# Fitting a nanobody to a leucine-rich repeat protein

The target was a leucine-rich repeat domain-containing protein from Ruminococcus bicirculans, possibly a single domain of it.

Target sequence: MNSIFIYKKINGEVIITGLQEGVAETAIEIPETIENMPVVEIGPKAFEFSTITDIKIGINIRKIEKEAFAHCRKLNSVTWNCKCNAIPDKCFYRCTELKKFDFTAIKRVGQYAFGESGLQEVYIPQNIEMIGDGAFNICSELHSVTWN

Starting nanobody: QVQLVETGGGLVQTGGSLRLSCKASGRTFIILAMGWFRQAPGKERDFVAKILWYDGSTTYADSVKGRFTISRDNASNMVYLLMNNLKPEDTAVYYCAAQVLERQPGGDFLRKEYWGQGTQVTVSS

Computed backbone of the complex, before any changes:
């Protein structure tokens, strides 16, 4: 067994579809390659309901699918190292421990992308082109922000 | 549906000062950036200054650096341009511009760009 990930191999590229059962690690890094093939996509619901606390998105990722991290109730740290500029629908839906997110690389935020999440403050950069309906559906927590 | 209303233009002597103001108003929008452009007769519209809403960082055209200051008031959706040491070359119509996220039917916010009608600044010799 050479990987903690469940994945597909398509045309010399890798799509992550989940974590193997029994994975003890909660701080997860999506690698640049698996089996010497680039890891380019995180599939629909790939980490849905995972107990992960930290995720680092691999540099070769160009697409993240809907609900990829939905219901990751312990997720509190996301490192967005990829050139993907879109957060898909419900990507972090109900990530109740996710207090902040760096939007500097993001152009589009999907519907309900952070719905019912723990976000406390949001800084919206100039590059944002679209924010989907309900993307920050817990605005009351944003309103009670401890802004410096 | 966002409206930009400019004030503060007028006639001033070389070396003088003016302060332009612009208020953004309308339904359900989030300002991303505001700025000023200018257009002299027979010329293209030129960038003057911009301020980013989230952190207040500023950018200026080289021709106005050190003389002009852009600032903002987040609470009132106002942007200001303080113009010091004015020169005849600064004579132009000055336009306020805003980049916003505007709520659409269906709830999505989309990026839109709005312009004011312009205010004349005339710098006499």
């Amino acid at each position: 067994m050479n990987s903690i990930f469940i994945y597909k191999k398509i045309n010399g590229e890798v799509i992550i579809t989940g974590l193997q059962e029994g994975v003890a690690e909660t701080a997860i890094e999506i690698p640049e390659t698996i089996e010497n093939m680039p890891v380019v996509e995180i599939g629909p619901k790939a980490f849905e309901f995972s107990t992960i606390t930290d995720i680092k998105i691999g540099i070769n990722i160009r697409k993240i699918e809907k609900e990829a991290f939905a219901h990751c109730r312990k997720l509190n740290s996301v490192t967005w190292n990829c050139k993907c500029n879109a957060i898909p629908d419900k990507c972090f839906y109900r990530c109740t421990e996710l207090k902040k997110f760096d939007f500097t690389a993001i152009k589009r935020v999907g519907q309900y992308a952070f719905g019912e999440s723990g976000l406390q403050e949001v800084y919206i950069p100039q590059n944002i082109e679209m924010i989907g309906d309900g993307a920050f559906n817990i605005c009351s927590e944003l309103h009670s922000v401890t802004w410096n | 549906q966002v409206q930009l209303v400019e004030t503060g233009g007028g006639l001033v002597q070389t070396g003088g000062s003016l302060r332009l103001s612009c208020k953004a108003s309308g339904r359900t929008f989030i300002i991303l950036a505001m700025g000023w452009f200018r257009q002299a007769p027979g010329k293209e519209r030129d960038f003057v200054a911009k301020i980013l809403w989230y952190d207040g960082s500023t950018t200026y055209a080289d021709s106005v650096k050190g003389r002009f200051t852009i600032s903002r008031d987040n609470a009132s959706n106002m942007v200001y341009l303080l113009m010091n040491n004015l020169k005849p070359e600064d004579t132009a119509v000055y336009y306020c511009a805003a980049q916003v996220l505007e709520r659409q039917p269906g709830g999505d916010f989309l990026r839109k760009e709005y312009w004011g009608q312009g205010t004349q600044v005339t710098v006499s010799s």

The site comprised strands and loops near the C-terminal end of the target sequence, where hydrophobic Ile124, Ile128, Met130 and Ile131 lay among polar Gln111, Gln126, Glu129 and Asp133. The nanobody initially engaged it mainly through CDR3. Numbering is sequential along each chain.

All structures and outcomes here were computed, and none of the nanobodies was made or assayed. Each variant was built on, and compared with, the best design so far, called the template.

## CDR3 and the target's isoleucines

The first variant combined two swaps, leucine 101 to phenylalanine and phenylalanine 109 to tryptophan. Leu101 had rested against target Ile128 and Ile131, while Phe109 shared a backbone hydrogen bond with Ile131. Predicted binding was greatly improved, and the variant became the template.

Phe101 additionally reached target Ile124 and Trp147, and Trp109 kept the backbone bond. The pose shifted: binder Leu32, Tyr54 and Arg111 gained contacts with target Trp147, Thr146 and Pro125, respectively, while binder Gln99 lost its hydrogen bond to Gln126. A phenyl ring probably filled the hydrophobic patch better, although this comparison could not separate the two swaps.

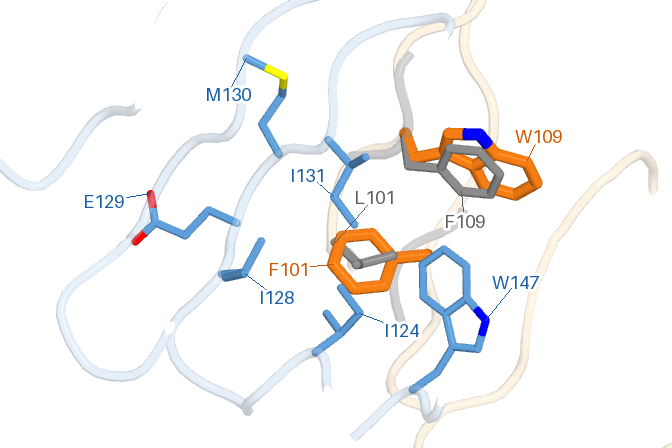
Leucine 101 to phenylalanine and phenylalanine 109 to tryptophan (old side chains gray, new orange), with target Ile124, Ile128, Ile131 and Trp147 in blue. Only one of the repeated predictions is pictured each time, with dashes for its possible hydrogen bonds; the text counts only contacts that most of the models share.

Glycine 106 to glutamine altered a residue that only grazed target Asp133. Predicted binding was essentially unchanged, and the template was kept. Glutamine made the same marginal contact, suggesting that its side chain had little to engage.

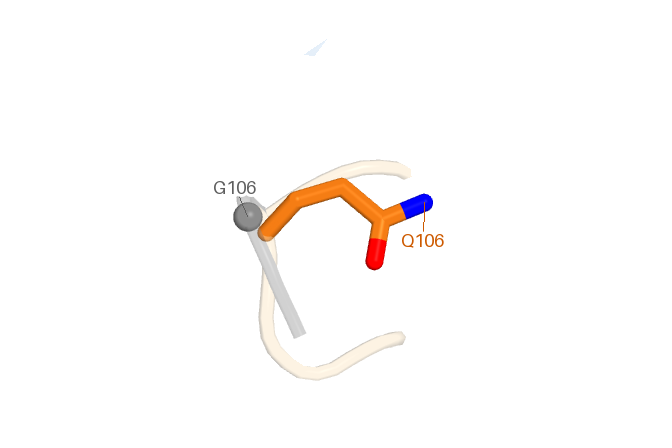
Glycine 106 to glutamine, with no target residue near enough to show.

The neighboring swap, glycine 107 to proline, also involved a residue at the fringe of target Asp133. It was predicted to be severely damaging, and no reliable pose emerged. The lost contact was too slight to explain this; the loop may have needed glycine's flexibility or small size.

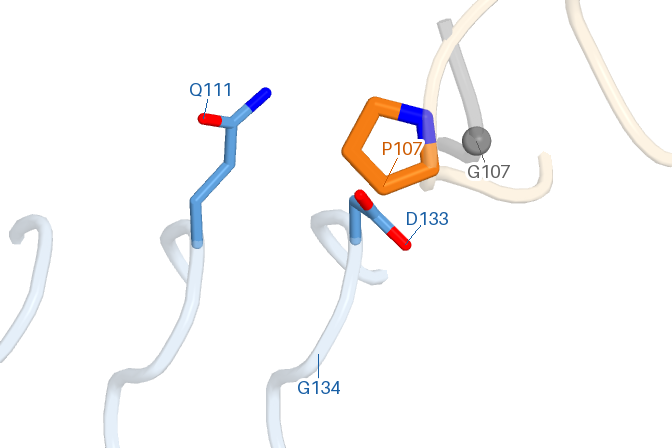
Glycine 107 to proline, overlaid on the template pose near target Gln111, Asp133 and Gly134.

## Around target Gln126 and Asn148

In CDR2, leucine 52 to isoleucine reshaped a side chain that brushed target Gln126 and Asn148. The variant scored above the template and replaced it. Ile52 retained only a faint contact with Asn148, so the contacts did not explain the gain.

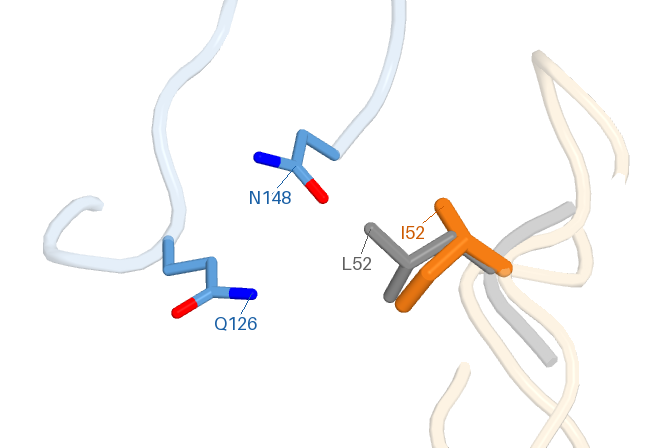
Leucine 52 to isoleucine beside target Gln126 and Asn148.

Glycine 107 to leucine was then paired with arginine 111 to glutamine. Gly107 scarcely met target Asp133, whereas Arg111 hydrogen-bonded to the target backbone at Pro125, Gln126, Ile128 and Asn148. It also lay against Gln126 and Glu129 and paired backbone to backbone with the latter. The variant was expected to be a much weaker binder and could not be placed with confidence. Restricting the loop, dismantling the arginine's bonds, or both could have been responsible.

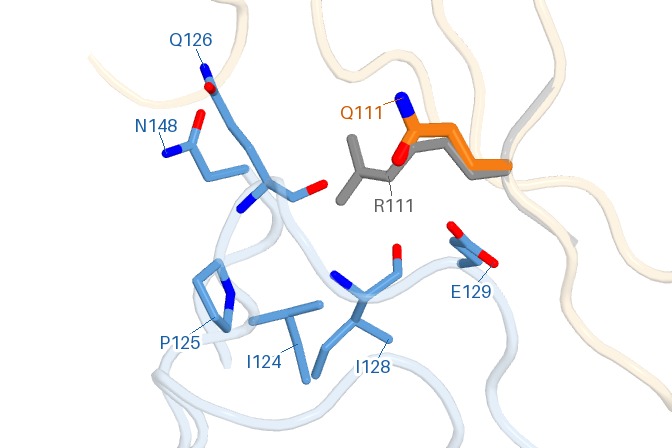
Arginine 111 to glutamine, overlaid on the template pose near target Pro125, Gln126, Ile128 and Asn148.

Arginine 111 to phenylalanine changed that same backbone-binding residue while leaving Gly107 intact. Predicted binding was sharply reduced, again without a dependable pose. A phenyl ring cannot donate hydrogen bonds to backbone carbonyls as arginine does, which likely accounted for the loss.

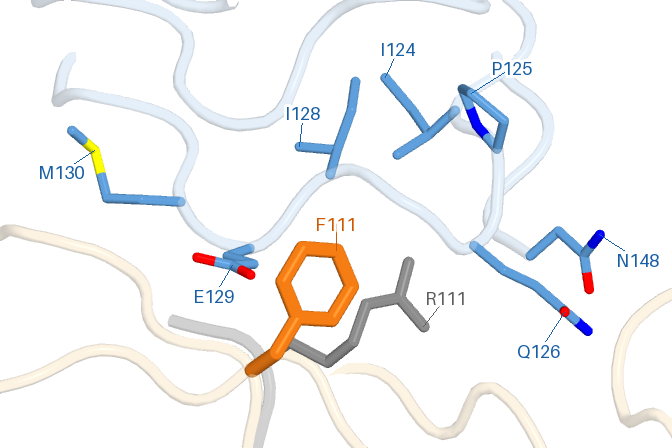
Arginine 111 to phenylalanine, overlaid on the template pose near target Pro125, Gln126, Glu129 and Asn148.

## The surface around target Trp147

In CDR1, leucine 32 to threonine replaced a side chain lying against target Trp147 and Asn148. The swap was predicted to stabilize the complex substantially and was carried forward. Thr32 kept both partners, while binder Trp109 settled against target Ile131 and Trp147, and Phe101 gave up its contact with Ile131. The smaller residue may have allowed CDR3 to seat more favorably.

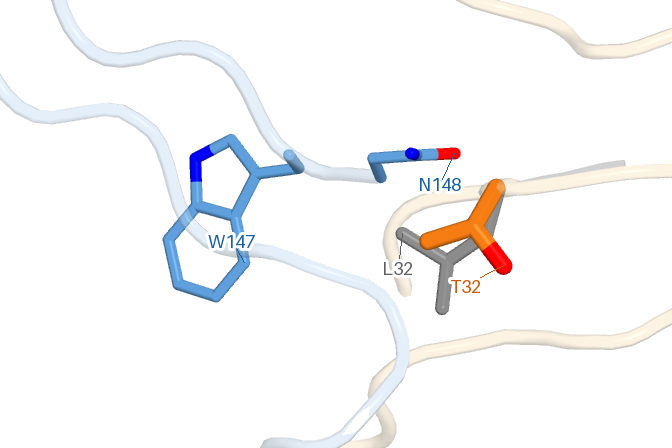
Leucine 32 to threonine beside target Trp147 and Asn148.

The next variant joined tyrosine 54 to asparagine with phenylalanine 101 to valine. Tyr54 had covered target Tyr123, Thr146 and Asn148, and Phe101 had touched Ile124, Ile128 and Trp147. The pair scored far below the template and yielded no trustworthy pose. Removing both rings probably sacrificed considerable buried surface, but neither swap could be blamed individually.

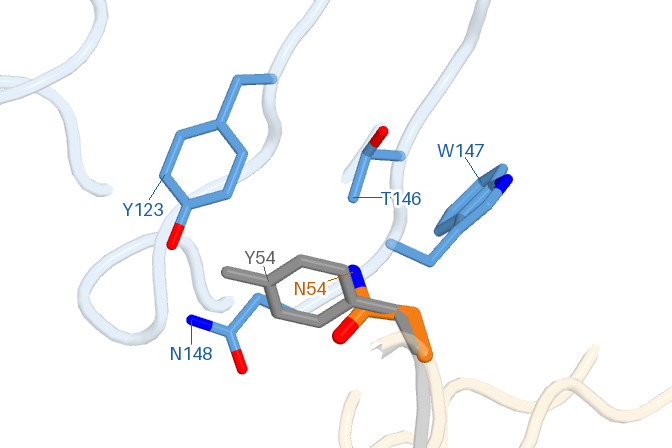
Tyrosine 54 to asparagine, overlaid on the template pose near target Tyr123, Thr146 and Asn148.

Tyrosine 54 to tryptophan enlarged the ring facing target Tyr123, Thr146 and Asn148. It was predicted to be tolerated, with no clear benefit, so the template stood. Trp54 met the same partners, and its extra area apparently added little.

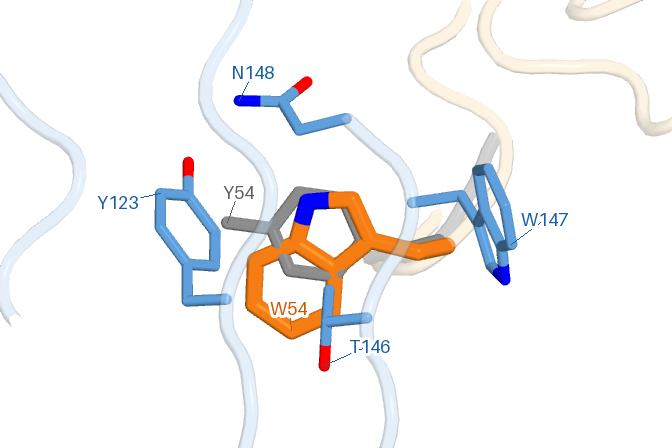
Tyrosine 54 to tryptophan beside target Tyr123, Thr146 and Asn148.

Phenylalanine 101 to leucine restored the starting residue where the ring had contacted target Ile124, Ile128 and Trp147. This reversal was predicted to destabilize the complex greatly, and the binding mode became uncertain. It isolated the importance of Phe101 in this template: leucine is also hydrophobic, but presumably lacked the reach and flat face to span the patch.

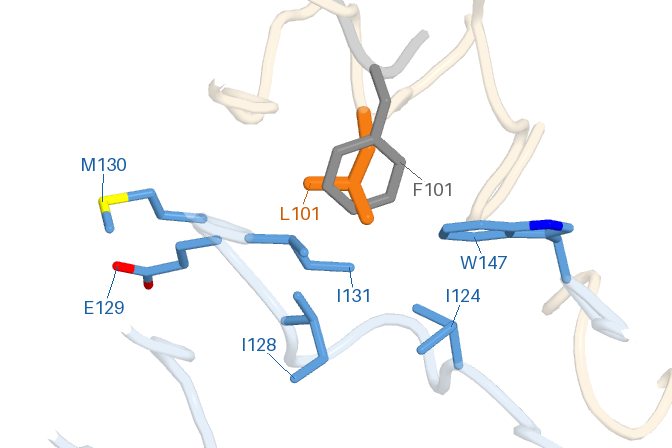
Phenylalanine 101 to leucine among target Ile124, Ile128 and Trp147.

Tyrosine 54 to phenylalanine removed the hydroxyl from the ring resting on target Tyr123, Thr146 and Asn148. The variant scored about level with the template and was not adopted. Those contacts all persisted, implying that the hydroxyl contributed little.

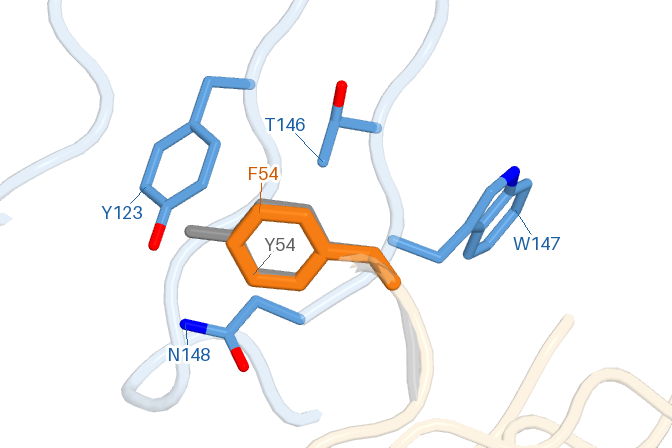
Tyrosine 54 to phenylalanine beside target Tyr123, Thr146 and Asn148.

## Polar and nonpolar contacts of CDR3

Aspartate 108 to threonine changed a residue that hydrogen-bonded to target Gln111 and the Asp133 backbone and leaned on Met130 and Gly132. Predicted binding was about the same, and Asp108 stayed. Thr108 kept only the Met130 contact, while binder Phe101 took over from Trp109 against target Ile131. The lost hydrogen bonds may have offered little net gain over bonds to water.

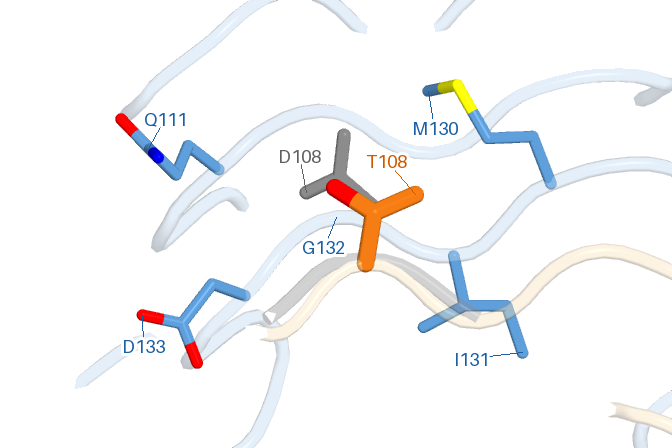
Aspartate 108 to threonine near target Gln111, Met130, Gly132 and Asp133.

Phenylalanine 101 to tryptophan put a larger ring where the old one met target Ile124, Ile128 and Trp147. The variant was expected to be a weaker binder. Trp101 added contacts with target Glu129, Met130 and Ile131 and a hydrogen bond to the Asn148 backbone. However, binder Thr32 lost target Trp147, and Arg111 lost its packing and backbone pairing with Glu129. The bulkier ring seemed to gain contacts at its neighbors' expense.

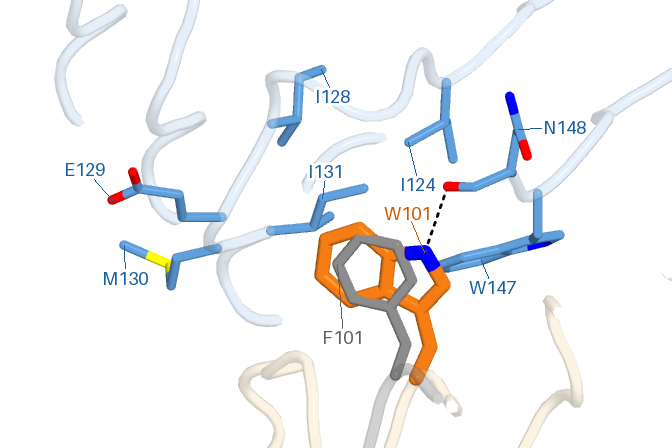
Phenylalanine 101 to tryptophan among target Ile124, Ile128, Glu129, Trp147 and Asn148.

Phenylalanine 101 to tyrosine added just a hydroxyl to the ring in that hydrophobic patch. Predicted binding was markedly reduced. Tyr101 still touched target Ile124 and Trp147 but now hydrogen-bonded to the Ile128 backbone, while binder Arg111 lost its bonds to Pro125 and Ile128. The hydroxyl plausibly competed with arginine for the target backbone.

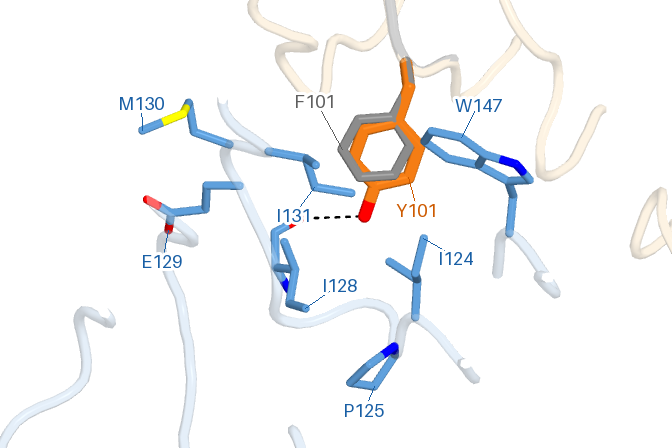
Phenylalanine 101 to tyrosine among target Ile124, Pro125, Ile128 and Trp147.

Arginine 111 to lysine preserved the charge of the residue bonded to the backbone of target Pro125, Gln126, Ile128 and Asn148. The variant scored far below the template. Lys111 held the Gln126 bond and the Glu129 interactions but lost the rest. Charge alone appeared insufficient, probably because lysine's single amino group could not bridge as many acceptors as arginine's broad guanidinium group.

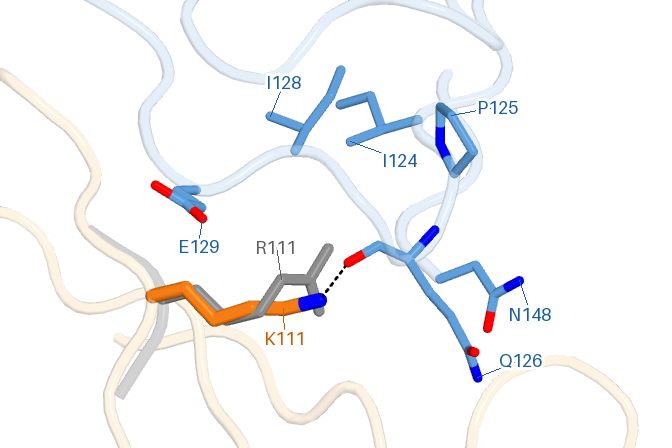
Arginine 111 to lysine near target Pro125, Gln126, Ile128, Glu129 and Asn148.

Phenylalanine 101 to aspartate exchanged the ring contacting target Ile124, Ile128 and Trp147 for a short acid. The swap was predicted to be highly damaging, and no convincing pose was found. It likely both removed packing and brought a charge into nonpolar surroundings.

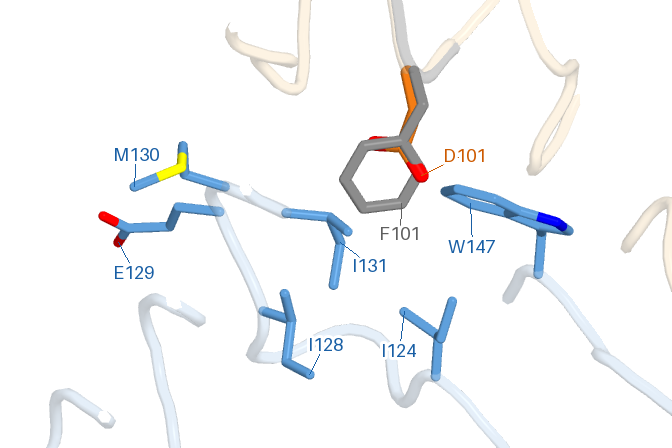
Phenylalanine 101 to aspartate, overlaid on the template pose near target Ile124, Ile128 and Trp147.

Arginine 103 to tyrosine replaced the binder's salt-bridge partner for target Asp133. A far weaker binder was predicted, with its placement unresolved. Neutral tyrosine could not preserve the charge pair, the simplest explanation, although its shape might also have disturbed the loop.

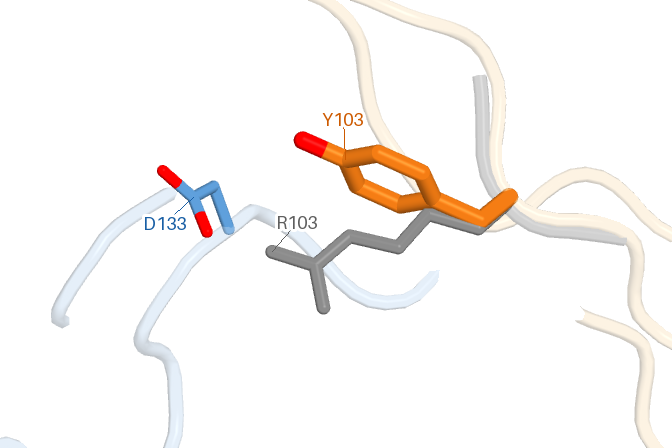
Arginine 103 to tyrosine, overlaid on the template pose near target Asp133.

Phenylalanine 101 to glutamine offered an uncharged polar side chain in place of the ring against target Ile124, Ile128 and Trp147. It was predicted to destabilize the complex severely and gave no credible pose. Even without a charge, a flexible amide seemed a poor match for this hydrophobic surface.

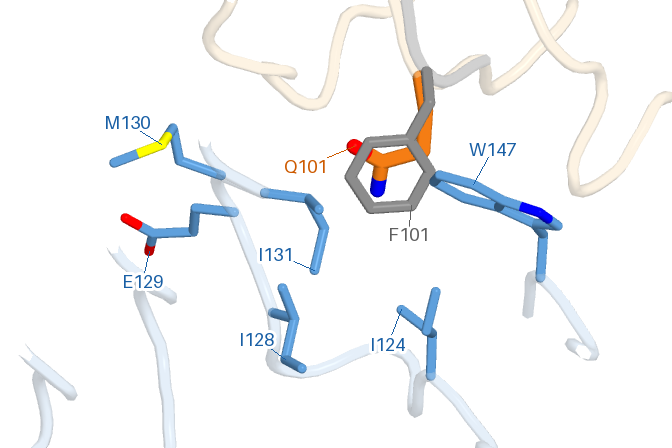
Phenylalanine 101 to glutamine, overlaid on the template pose near target Ile124, Ile128 and Trp147.

## The whole interface

The best design carried leucine 32 to threonine, leucine 52 to isoleucine, leucine 101 to phenylalanine and phenylalanine 109 to tryptophan. Its interface was modelled with confidence, and it was expected to be a much stronger binder than the starting nanobody.

Final sequence: QVQLVETGGGLVQTGGSLRLSCKASGRTFIITAMGWFRQAPGKERDFVAKIIWYDGSTTYADSVKGRFTISRDNASNMVYLLMNNLKPEDTAVYYCAAQVFERQPGGDWLRKEYWGQGTQVTVSS

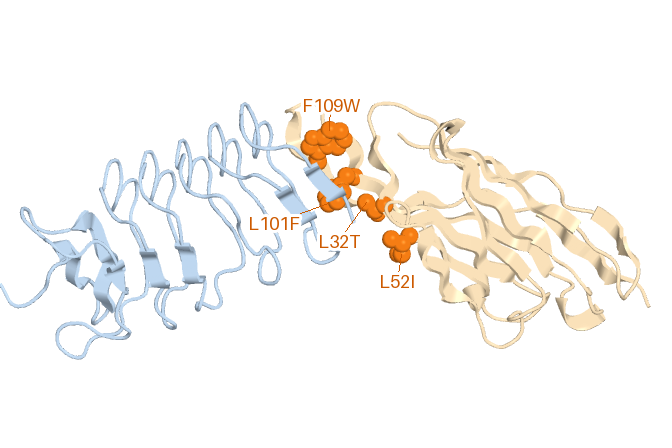
The final complex, with the target pale blue, the binder pale orange and side chains that differ from the start as orange spheres.

The predictions favored a binder anchored through CDR3, with phenylalanine at 101 against the target's hydrophobic patch, arginine at 111 to bond with the target backbone, and arginine at 103 opposite target Asp133. They also preferred threonine at 32 and isoleucine at 52 over leucine, and glycine over proline at 107. Binder Trp109 supplied backbone pairing and packing, though its contribution was never isolated.

There was latitude at binder position 54, where tyrosine, phenylalanine and tryptophan served about equally, and glutamine at 106 and threonine at 108 were tolerated. The swaps to avoid, by these predictions, were smaller, bulkier or more polar residues at 101, proline at 107, tyrosine at 103, and replacement of Arg111, even by lysine.